# Mutations in a nanobody designed against an EthD domain protein

The starting design was a nanobody (VHH) of 114 residues that could not be placed confidently on its target, an EthD domain-containing protein from Pleosporales. All structures and binding effects described here came from structure prediction, not laboratory measurement.

Target sequence: MTTTPAKPGVIVTVLYKRTPNLHFNLSYYLSHHFPLAKKLWEPHGMTDGYMVVPKPDSEFAYTVTMHWKDIQAWEEATGDQEEMAELTGDVKNFTNEMPVFVVGNVVS

Starting nanobody: QVQLVESGGGLVQVGGSLRLSCVVSGSQFSNMHVGWYRQAPGKRREMVADITSYGRAKYAGSVKGRFTISRDNAKKTSYLQMNNVKPEDTGVYYCRLGLLFDYWGQGTQVTVSS

The predicted pose of the binder on its target:
């Protein structure tokens, strides 16, 4: 019986900066956007996702950490133009800020 | 904010070569897919080539073997090398940069003459 989840090959971190004019509808994100992203991306190899609310004094208001099987899975998912259009078309429903992405291979 | 500027377009003779450049301002170029699209008057915009953030390229069948897409992440630049051009390659060429948000340049005109 497996008791340890498989280590991801790639971690993607999405960062929303804390700006004076930030609008971010967390309730909508959790009830609509996050389930949509899981539905579209899990078949391509997203294995986990975490929405995080950092401390109030952090320069980031929200972060999302996603575990992916490997880089090919990430590139396949984000290269699907119809699925990405659905995801990007929903962004305006929860935020007015463009996030920063950090994409990296797991090395330990 | 992200801005894309295409350059390198112009007049080129049938069978000739041309190299287009797309220079991107912004911090996220290396994580994004880059595409080149073209549009002739009265026709819809069509994909010509794209390249993933880790360098995997795809081409439309009409340009395969003649065009090469590349990227230089350090310079935040994508190139489209157009060889053995044909009259049907005439059009406005647009650079597309996409992940969560699609960004498009204003386009650069390529005109193939005989």
């Amino acid at each position: 019986m497996t008791t340890t989840p498989a280590k991801p090959g790639v971690i993607v971190t999405v960062l929303y900066k804390r700006t004076p004019n930030l609008h971010f509808n967390l309730s909508y994100y959790l009830s609509h956007h996050f389930p949509l992203a899981k539905k579209l991306w899990e078949p391509h190899g997203m294995t986990d996702g975490y929405m995080v609310v950092p401390k109030p004094d952090s320069e980031f208001a929200y972060t999302v950490t996603m575990h992916w099987k490997d880089i090919q899975a990430w590139e396949e998912a984000t290269g699907d133009q119809e699925e990405m259009a659905e995801l990007t078309g929903d962004v305006k429903n929860f935020t007015n800020e463009m996030p920063v992405f950090v994409v990296g291979n797991v090395v330990s | 904010q992200v801005q894309l500027v295409e350059s390198g377009g112009g007049l080129v003779q049938v069978g000739g070569s041309l190299r287009l450049s797309c220079v991107v301002s912004g911090s996220q170029f290396s994580n994004m897919h880059v595409g080149w699209y073209r549009q002739a008057p009265g026709k819809r915009r069509e994909m010509v080539a794209d390249i993933t953030s880790y360098g995997r390229a795809k081409y439309a069948g009409s340009v395969k073997g003649r065009f090469t897409i590349s990227r230089d992440n350090a310079k935040k630049t994508s190139y489209l090398q157009m060889n053995n051009v044909k009259p049907e390659d005439t059009g406005v060429y647009y650079c597309r940069l996409g992940l969560l948000f699609d960004y498009w340049g204003q386009g650069t005109q390529v005109t193939v003459s005989s």

Residues were numbered sequentially along each chain, without an antibody numbering scheme. Every mutation was in the binder, and each variant was compared with the parent sequence, the best design up to that point.

## T52D

T52D placed an acid in CDR2, where Thr52 had no reliable contacts to assess. The prediction was reduced binding. The variant also lacked a dependable pose, so contacts could not explain the decline.

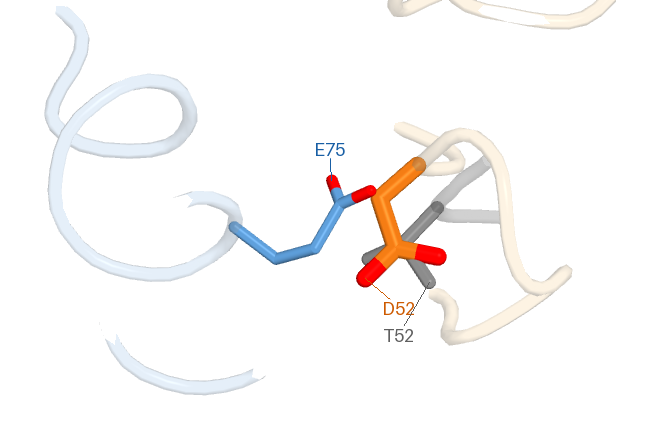
T52D is shown near target Glu75, with the old side chain in gray, the new one in orange and target residues in blue. Dashes in these pictures mark polar contacts in a single prediction; only those that persist from model to model count as bonds in the text.

## L100S

L100S exchanged the CDR3 residue Leu100, whose partners were likewise undefined, for a small polar one. It weakened predicted binding. The placement remained uncertain, although the loss of a hydrophobic side chain may have mattered.

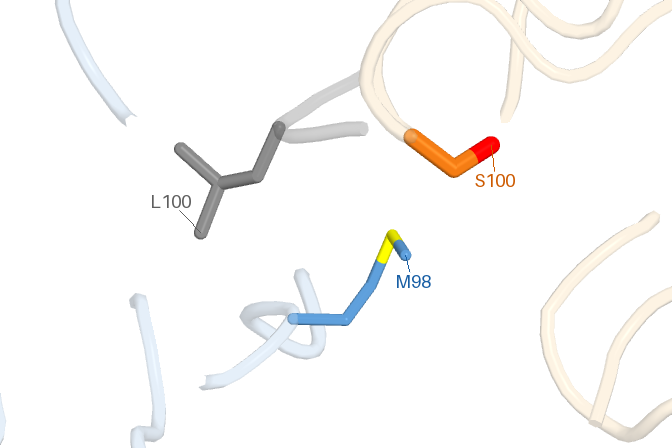
L100S is shown near target Met98, with the old binder laid onto the new pose.

## N31V

N31V replaced Asn31 in CDR1, also without established contacts. The mutation yielded a binder predicted to be tighter and was carried forward. The nanobody now took a defined position, with its Val31 against Val103 on a target strand. A nonpolar side chain probably suited this hydrophobic spot better than an amide.

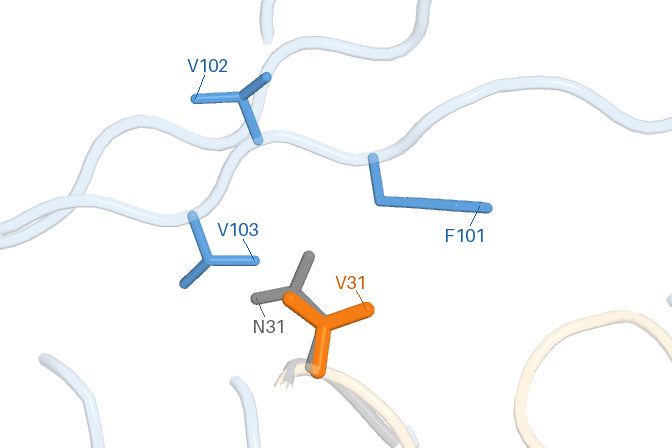
N31V is shown with target Phe101, Val102 and Val103.

## Y54E/F101Y

Y54E/F101Y altered two aromatic residues. Binder Tyr54 had rested on target Ile71 and Glu75, with a backbone hydrogen bond to the latter, and binder Phe101 on target Val91, Met98 and Pro99. Together the mutations impaired predicted binding. Glu54 kept the old contacts but brought its negative charge close to Glu75, while Tyr101 retained only Met98. Charge repulsion, lost packing or both could have been responsible.

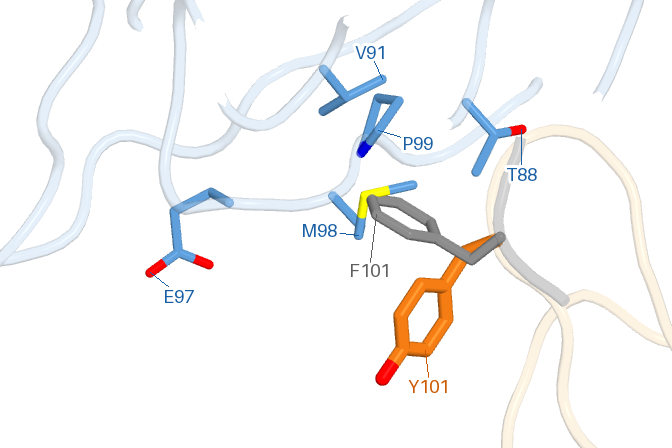
F101Y is shown with target Thr88, Val91, Glu97, Met98 and Pro99.

## D50Q/T52G

D50Q/T52G changed two CDR2 residues: Asp50 had no consistent partner, while Thr52 packed against and hydrogen-bonded to target Glu75. The modelled complex was tighter, and the variant became the parent sequence.

Gln50 lay against target Gly79 and bonded to its backbone, whereas Gly52 only grazed Glu75. Binder His33 also reached Gly79, Ser53 gained a backbone hydrogen bond to Glu75, and Arg56 formed a salt bridge with target Glu76. Removing the threonine side chain may have let the loop settle against the helix, though neither mutation was tested alone.

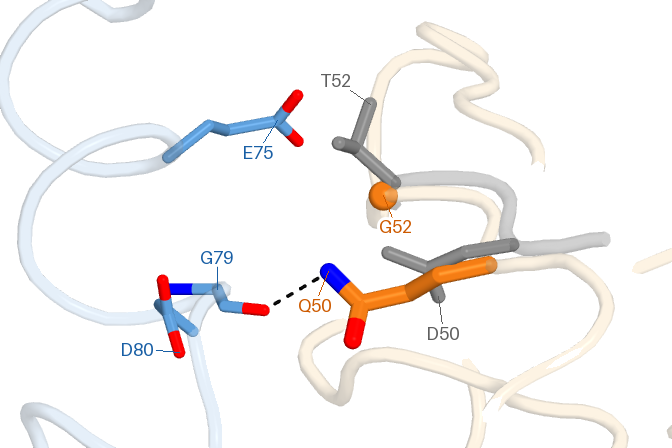
T52G and D50Q are shown with target Glu75, Gly79 and Asp80.

## S53G/Y54W

S53G/Y54W removed the Ser53 hydroxyl, which hydrogen-bonded to target Glu75, and enlarged Tyr54, which lay on target Ile71 and Glu75. The prediction was enhanced binding, and both mutations were kept.

Both positions preserved their backbone bonds to Glu75, and Trp54 extended to target Val103. Elsewhere, binder Gln28 met target Phe101 and binder Leu100 met target Val91. The larger ring plausibly bridged helix and strand, but its contribution could not be separated from that of Gly53.

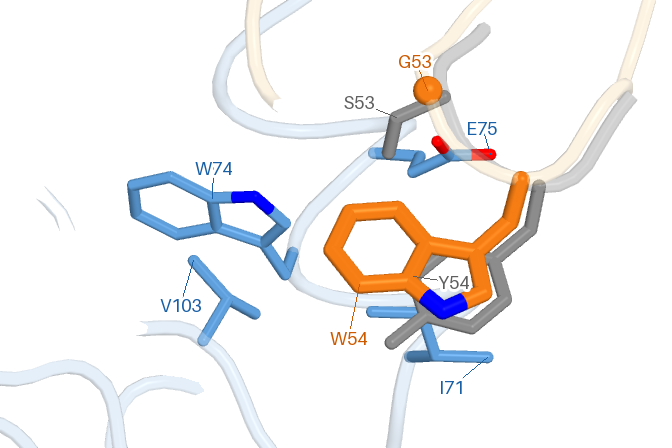
Y54W and S53G are shown with target Ile71, Trp74, Glu75 and Val103.

## G52K/Y103W

G52K/Y103W enlarged Gly52, which had skimmed target Glu75, and Tyr103 of CDR3, which sat against target Met98. The pair greatly weakened predicted binding. No reliable placement remained. Lysine might have complemented the acidic helix, but there may have been no room for it, and the tryptophan could also have interfered.

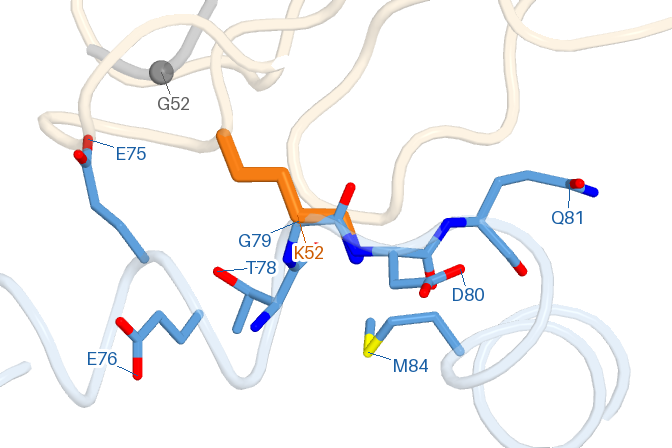
G52K is shown laid onto the earlier design's pose, near target Glu75, Glu76, Thr78, Gly79, Asp80, Gln81 and Met84.

## F101W

F101W enlarged the binder ring lying on target Val91, Glu97, Met98 and Pro99. It yielded a binder predicted to be about equivalent to the parent sequence, which was retained. Trp101 touched the same residues, and binder Tyr37 picked up target Gln81. The patch apparently accepted a larger aromatic without rewarding it.

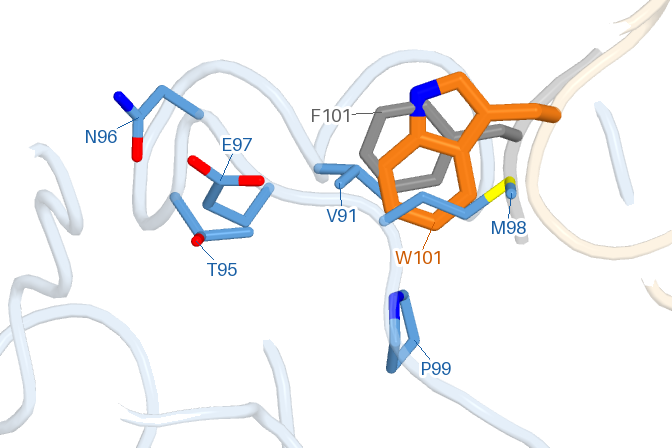
F101W is shown with target Val91, Thr95, Asn96, Glu97, Met98 and Pro99.

## Q50D/K58L/G98A

Q50D/K58L/G98A restored the original Asp50 and changed two other residues. Gln50 had packed on and bonded to target Gly79, Lys58 had brushed target Gly79 and Asp80, and Gly98 in CDR3 had no lasting contact. In combination they improved predicted binding and were carried forward.

Leu58 now covered Gly79, Asp50 scarcely reached target Gln81, and Ala98 had no steady partner. Binder Trp54 added target Trp74, while Gly55 and Arg56 gained backbone hydrogen bonds to target Glu75. Binder His33 lost its packing on Glu75 and Gly79, as did Gln28 on target Phe101. A closer fit of CDR2 may have outweighed these losses, but no single mutation could be credited.

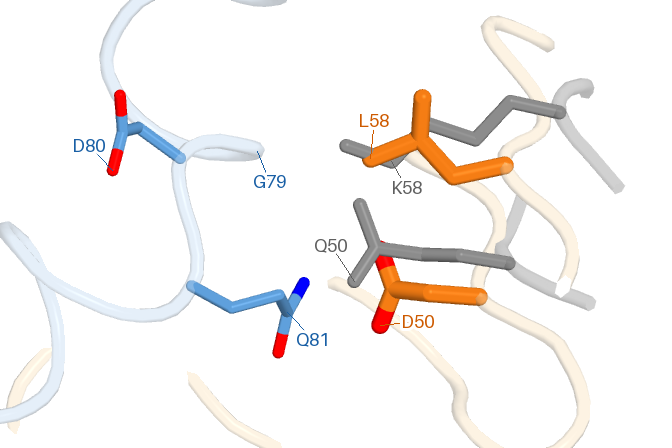
Q50D and K58L are shown with target Gly79, Asp80 and Gln81.

## Q28R

Q28R replaced Gln28 of CDR1, which hydrogen-bonded to the backbone of target Pro99 and Phe101 and packed on target Val100. The modelled complex was far weaker. Its pose became uncertain. The glutamine amide can both donate and accept hydrogen bonds, a pairing with the strand edge that the longer, charged arginine probably could not reproduce.

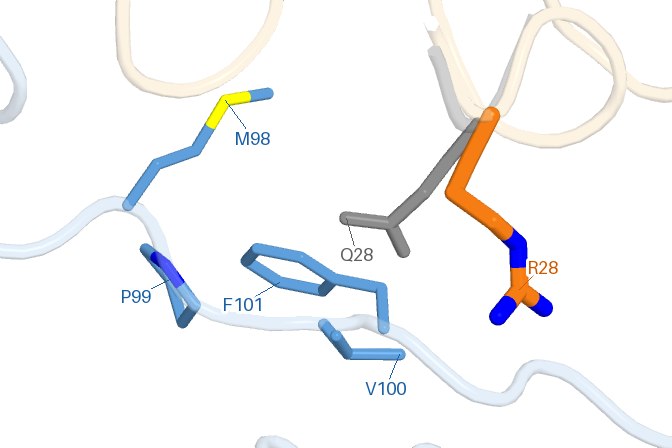
Q28R is shown with target Met98, Pro99, Val100 and Phe101.

## H33N/L100F

H33N/L100F changed His33, which packed on and hydrogen-bonded to target Thr78, and Leu100, which contacted target Leu87 and Phe101. The prediction was sharply reduced binding.

Asn33 bonded to the Thr78 backbone without packing there. Phe100 reached target Tyr16, Val91, Phe94, Pro99 and Phe101 but left Leu87. Binder Val31 and Met47 gained target Val103 and Gln81, respectively, while binder Phe101 lost target Pro99. The wider contacts did not explain the decline; a displaced CDR3 or the missing histidine ring might have contributed.

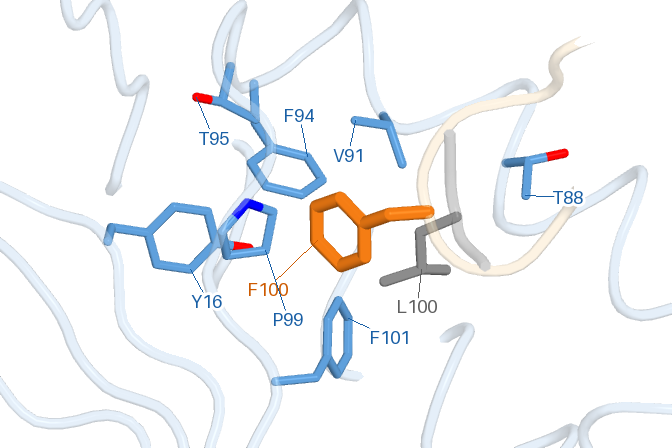
L100F is shown with target Tyr16, Thr88, Val91, Phe94, Thr95, Pro99 and Phe101.

## G52L

G52L added a hydrophobic side chain where Gly52 made only glancing contact with target Glu75. It weakened predicted binding severely. The complex lost its defined arrangement. Taken with the threonine, aspartate and lysine results, this suggested that position 52 had little room for a side chain, whatever its charge.

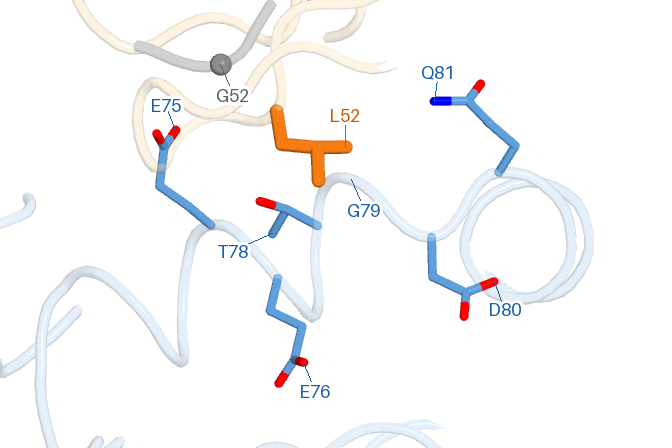
G52L is shown laid onto the earlier design's pose, near target Glu75, Glu76, Thr78, Gly79, Asp80 and Gln81.

## G55T

G55T substituted Gly55, whose backbone hydrogen-bonded to target Glu75. It yielded a binder predicted to be much looser. No dependable pose was found. Glycine allows backbone angles that a β-branched residue resists, so threonine may have distorted the CDR2 turn around Glu75.

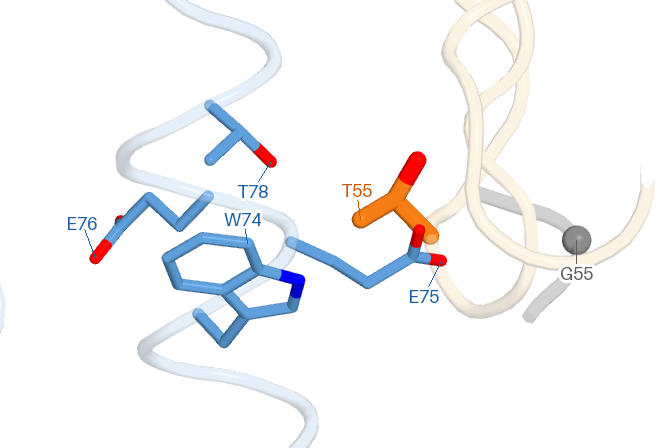
G55T is shown laid onto the earlier design's pose, near target Trp74, Glu75, Glu76 and Thr78.

## Q28F/F101R

Q28F/F101R replaced Gln28, which rested on target Val100 and bonded to the neighboring backbone, and binder Phe101, which covered target Val91 and the loop from Asn96 to Pro99. Together they strongly impaired predicted binding. The nanobody could no longer be placed reliably. Phenylalanine cannot supply the amide's hydrogen bonds, and arginine put a charge on a partly hydrophobic patch, so either might have sufficed.

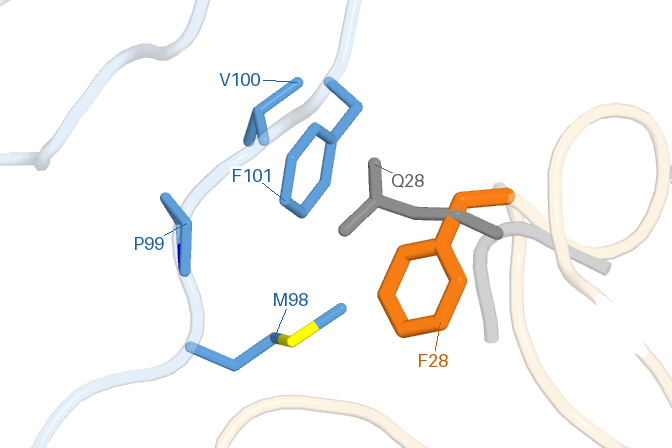
Q28F is shown laid onto the earlier design's pose, near target Met98, Pro99, Val100 and Phe101.

## V31M/W54Y

V31M/W54Y lengthened Val31, by then only lightly touching target Phe101 and Val103, and shrank Trp54, which packed on target Ile71, Trp74, Glu75 and Val103. The modelled complex was much weaker. Its geometry was unresolved. Tyrosine at 54 had supported a pose earlier, so methionine crowding or the loop's later dependence on tryptophan were both possible causes.

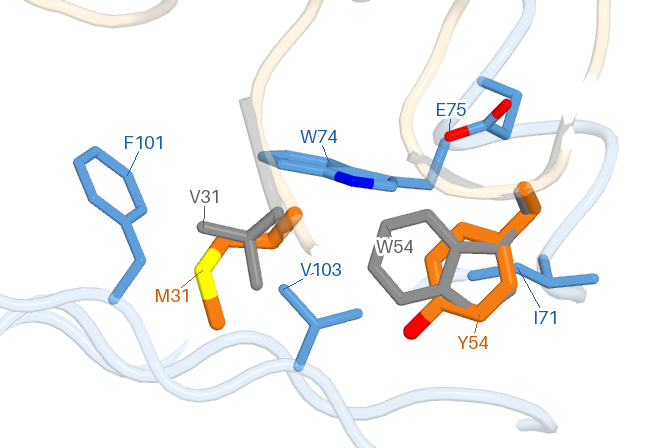
W54Y and V31M are shown with target Ile71, Trp74, Glu75, Phe101 and Val103.

## H33N/W54F

H33N/W54F reduced both His33, the partner of target Thr78, and Trp54, which spanned target Ile71, Trp74, Glu75 and Val103. The prediction was a large loss of binding. Again no trustworthy pose emerged. Both smaller residues may have covered the helix less well; H33N had now featured in two steep declines, but never alone.

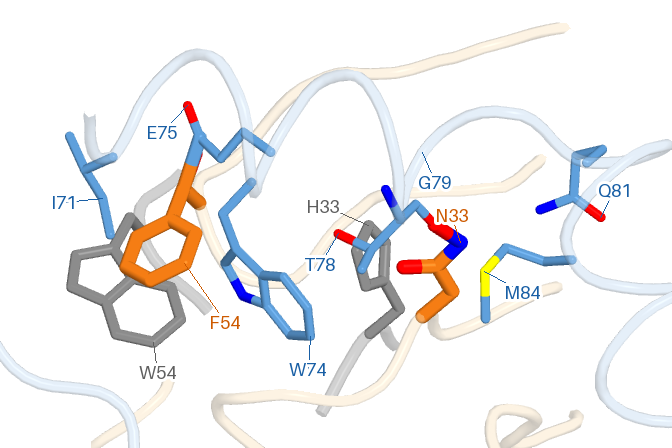
W54F and H33N are shown with target Ile71, Trp74, Glu75, Thr78, Gly79, Gln81 and Met84.

## Y103F

Y103F removed the hydroxyl from binder Tyr103, which at this stage only grazed target Met98. It improved predicted binding and was kept. Phe103 packed against Met98, as did binder Gln28. The less polar ring probably sat more comfortably against the methionine.

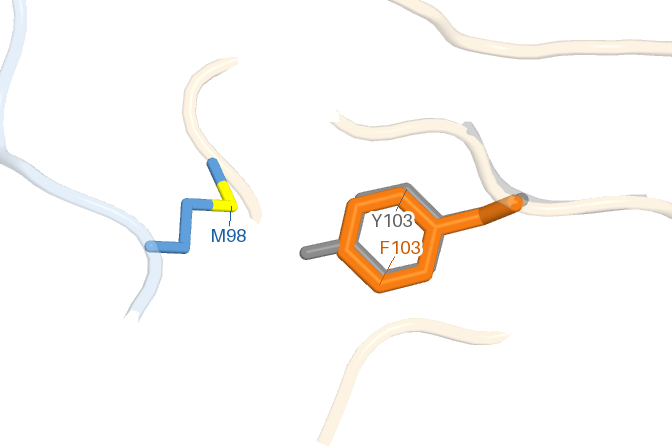
Y103F is shown with target Met98.

## The resulting design

The best design carried N31V/T52G/S53G/Y54W/K58L/G98A/Y103F. Its predicted binding was far better than that of the starting nanobody, and its interface was modelled with confidence.

Final nanobody: QVQLVESGGGLVQVGGSLRLSCVVSGSQFSVMHVGWYRQAPGKRREMVADIGGWGRALYAGSVKGRFTISRDNAKKTSYLQMNNVKPEDTGVYYCRLALLFDFWGQGTQVTVSS

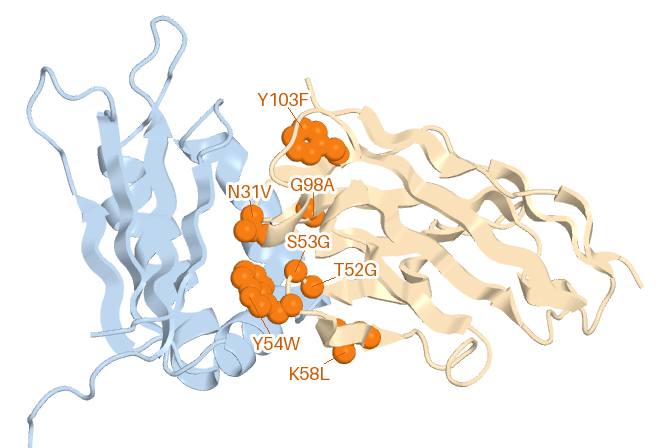
The whole final complex is shown with the target in pale blue, the binder in pale orange and side chains that differ from the start as orange spheres.

## What the predictions favored at this target

Along the target helix from Ile71 to Gly79, the predictions favored a close backbone fit. Binder residues 53 to 56 all made backbone hydrogen bonds to target Glu75, with glycines at 52, 53 and 55 apparently allowing the approach. A large aromatic, Trp54, linked this helix to target Val103. Binder His33 held target Thr78, Leu58 covered Gly79, and framework residues Tyr37 and Met47 met Gln81.

The neighboring surface favored hydrophobic side chains from CDR3. Binder Leu99 lay on target Trp74, Thr78 and Phe101, and Leu100 on target Trp41, Met84, Leu87 and Phe101. Binder position 101 took phenylalanine or tryptophan over target Val91 and Glu97 to Pro99, while phenylalanine at 103 joined binder Met32 on target Met98. In CDR1, the predictions favored valine over asparagine at 31, although it made little direct contact in later designs, and a glutamine at 28 to pair with the target backbone at Pro99 and Phe101.

The clearest things to avoid, by prediction, were bulky or acidic residues at binder position 52, threonine at 55, arginine at 28 and serine at 100. An acid or smaller ring at 54, methionine at 31, asparagine at 33, phenylalanine at 28 or 100, tyrosine or arginine at 101 and tryptophan at 103 were disfavored only in combinations, so their individual costs remained uncertain.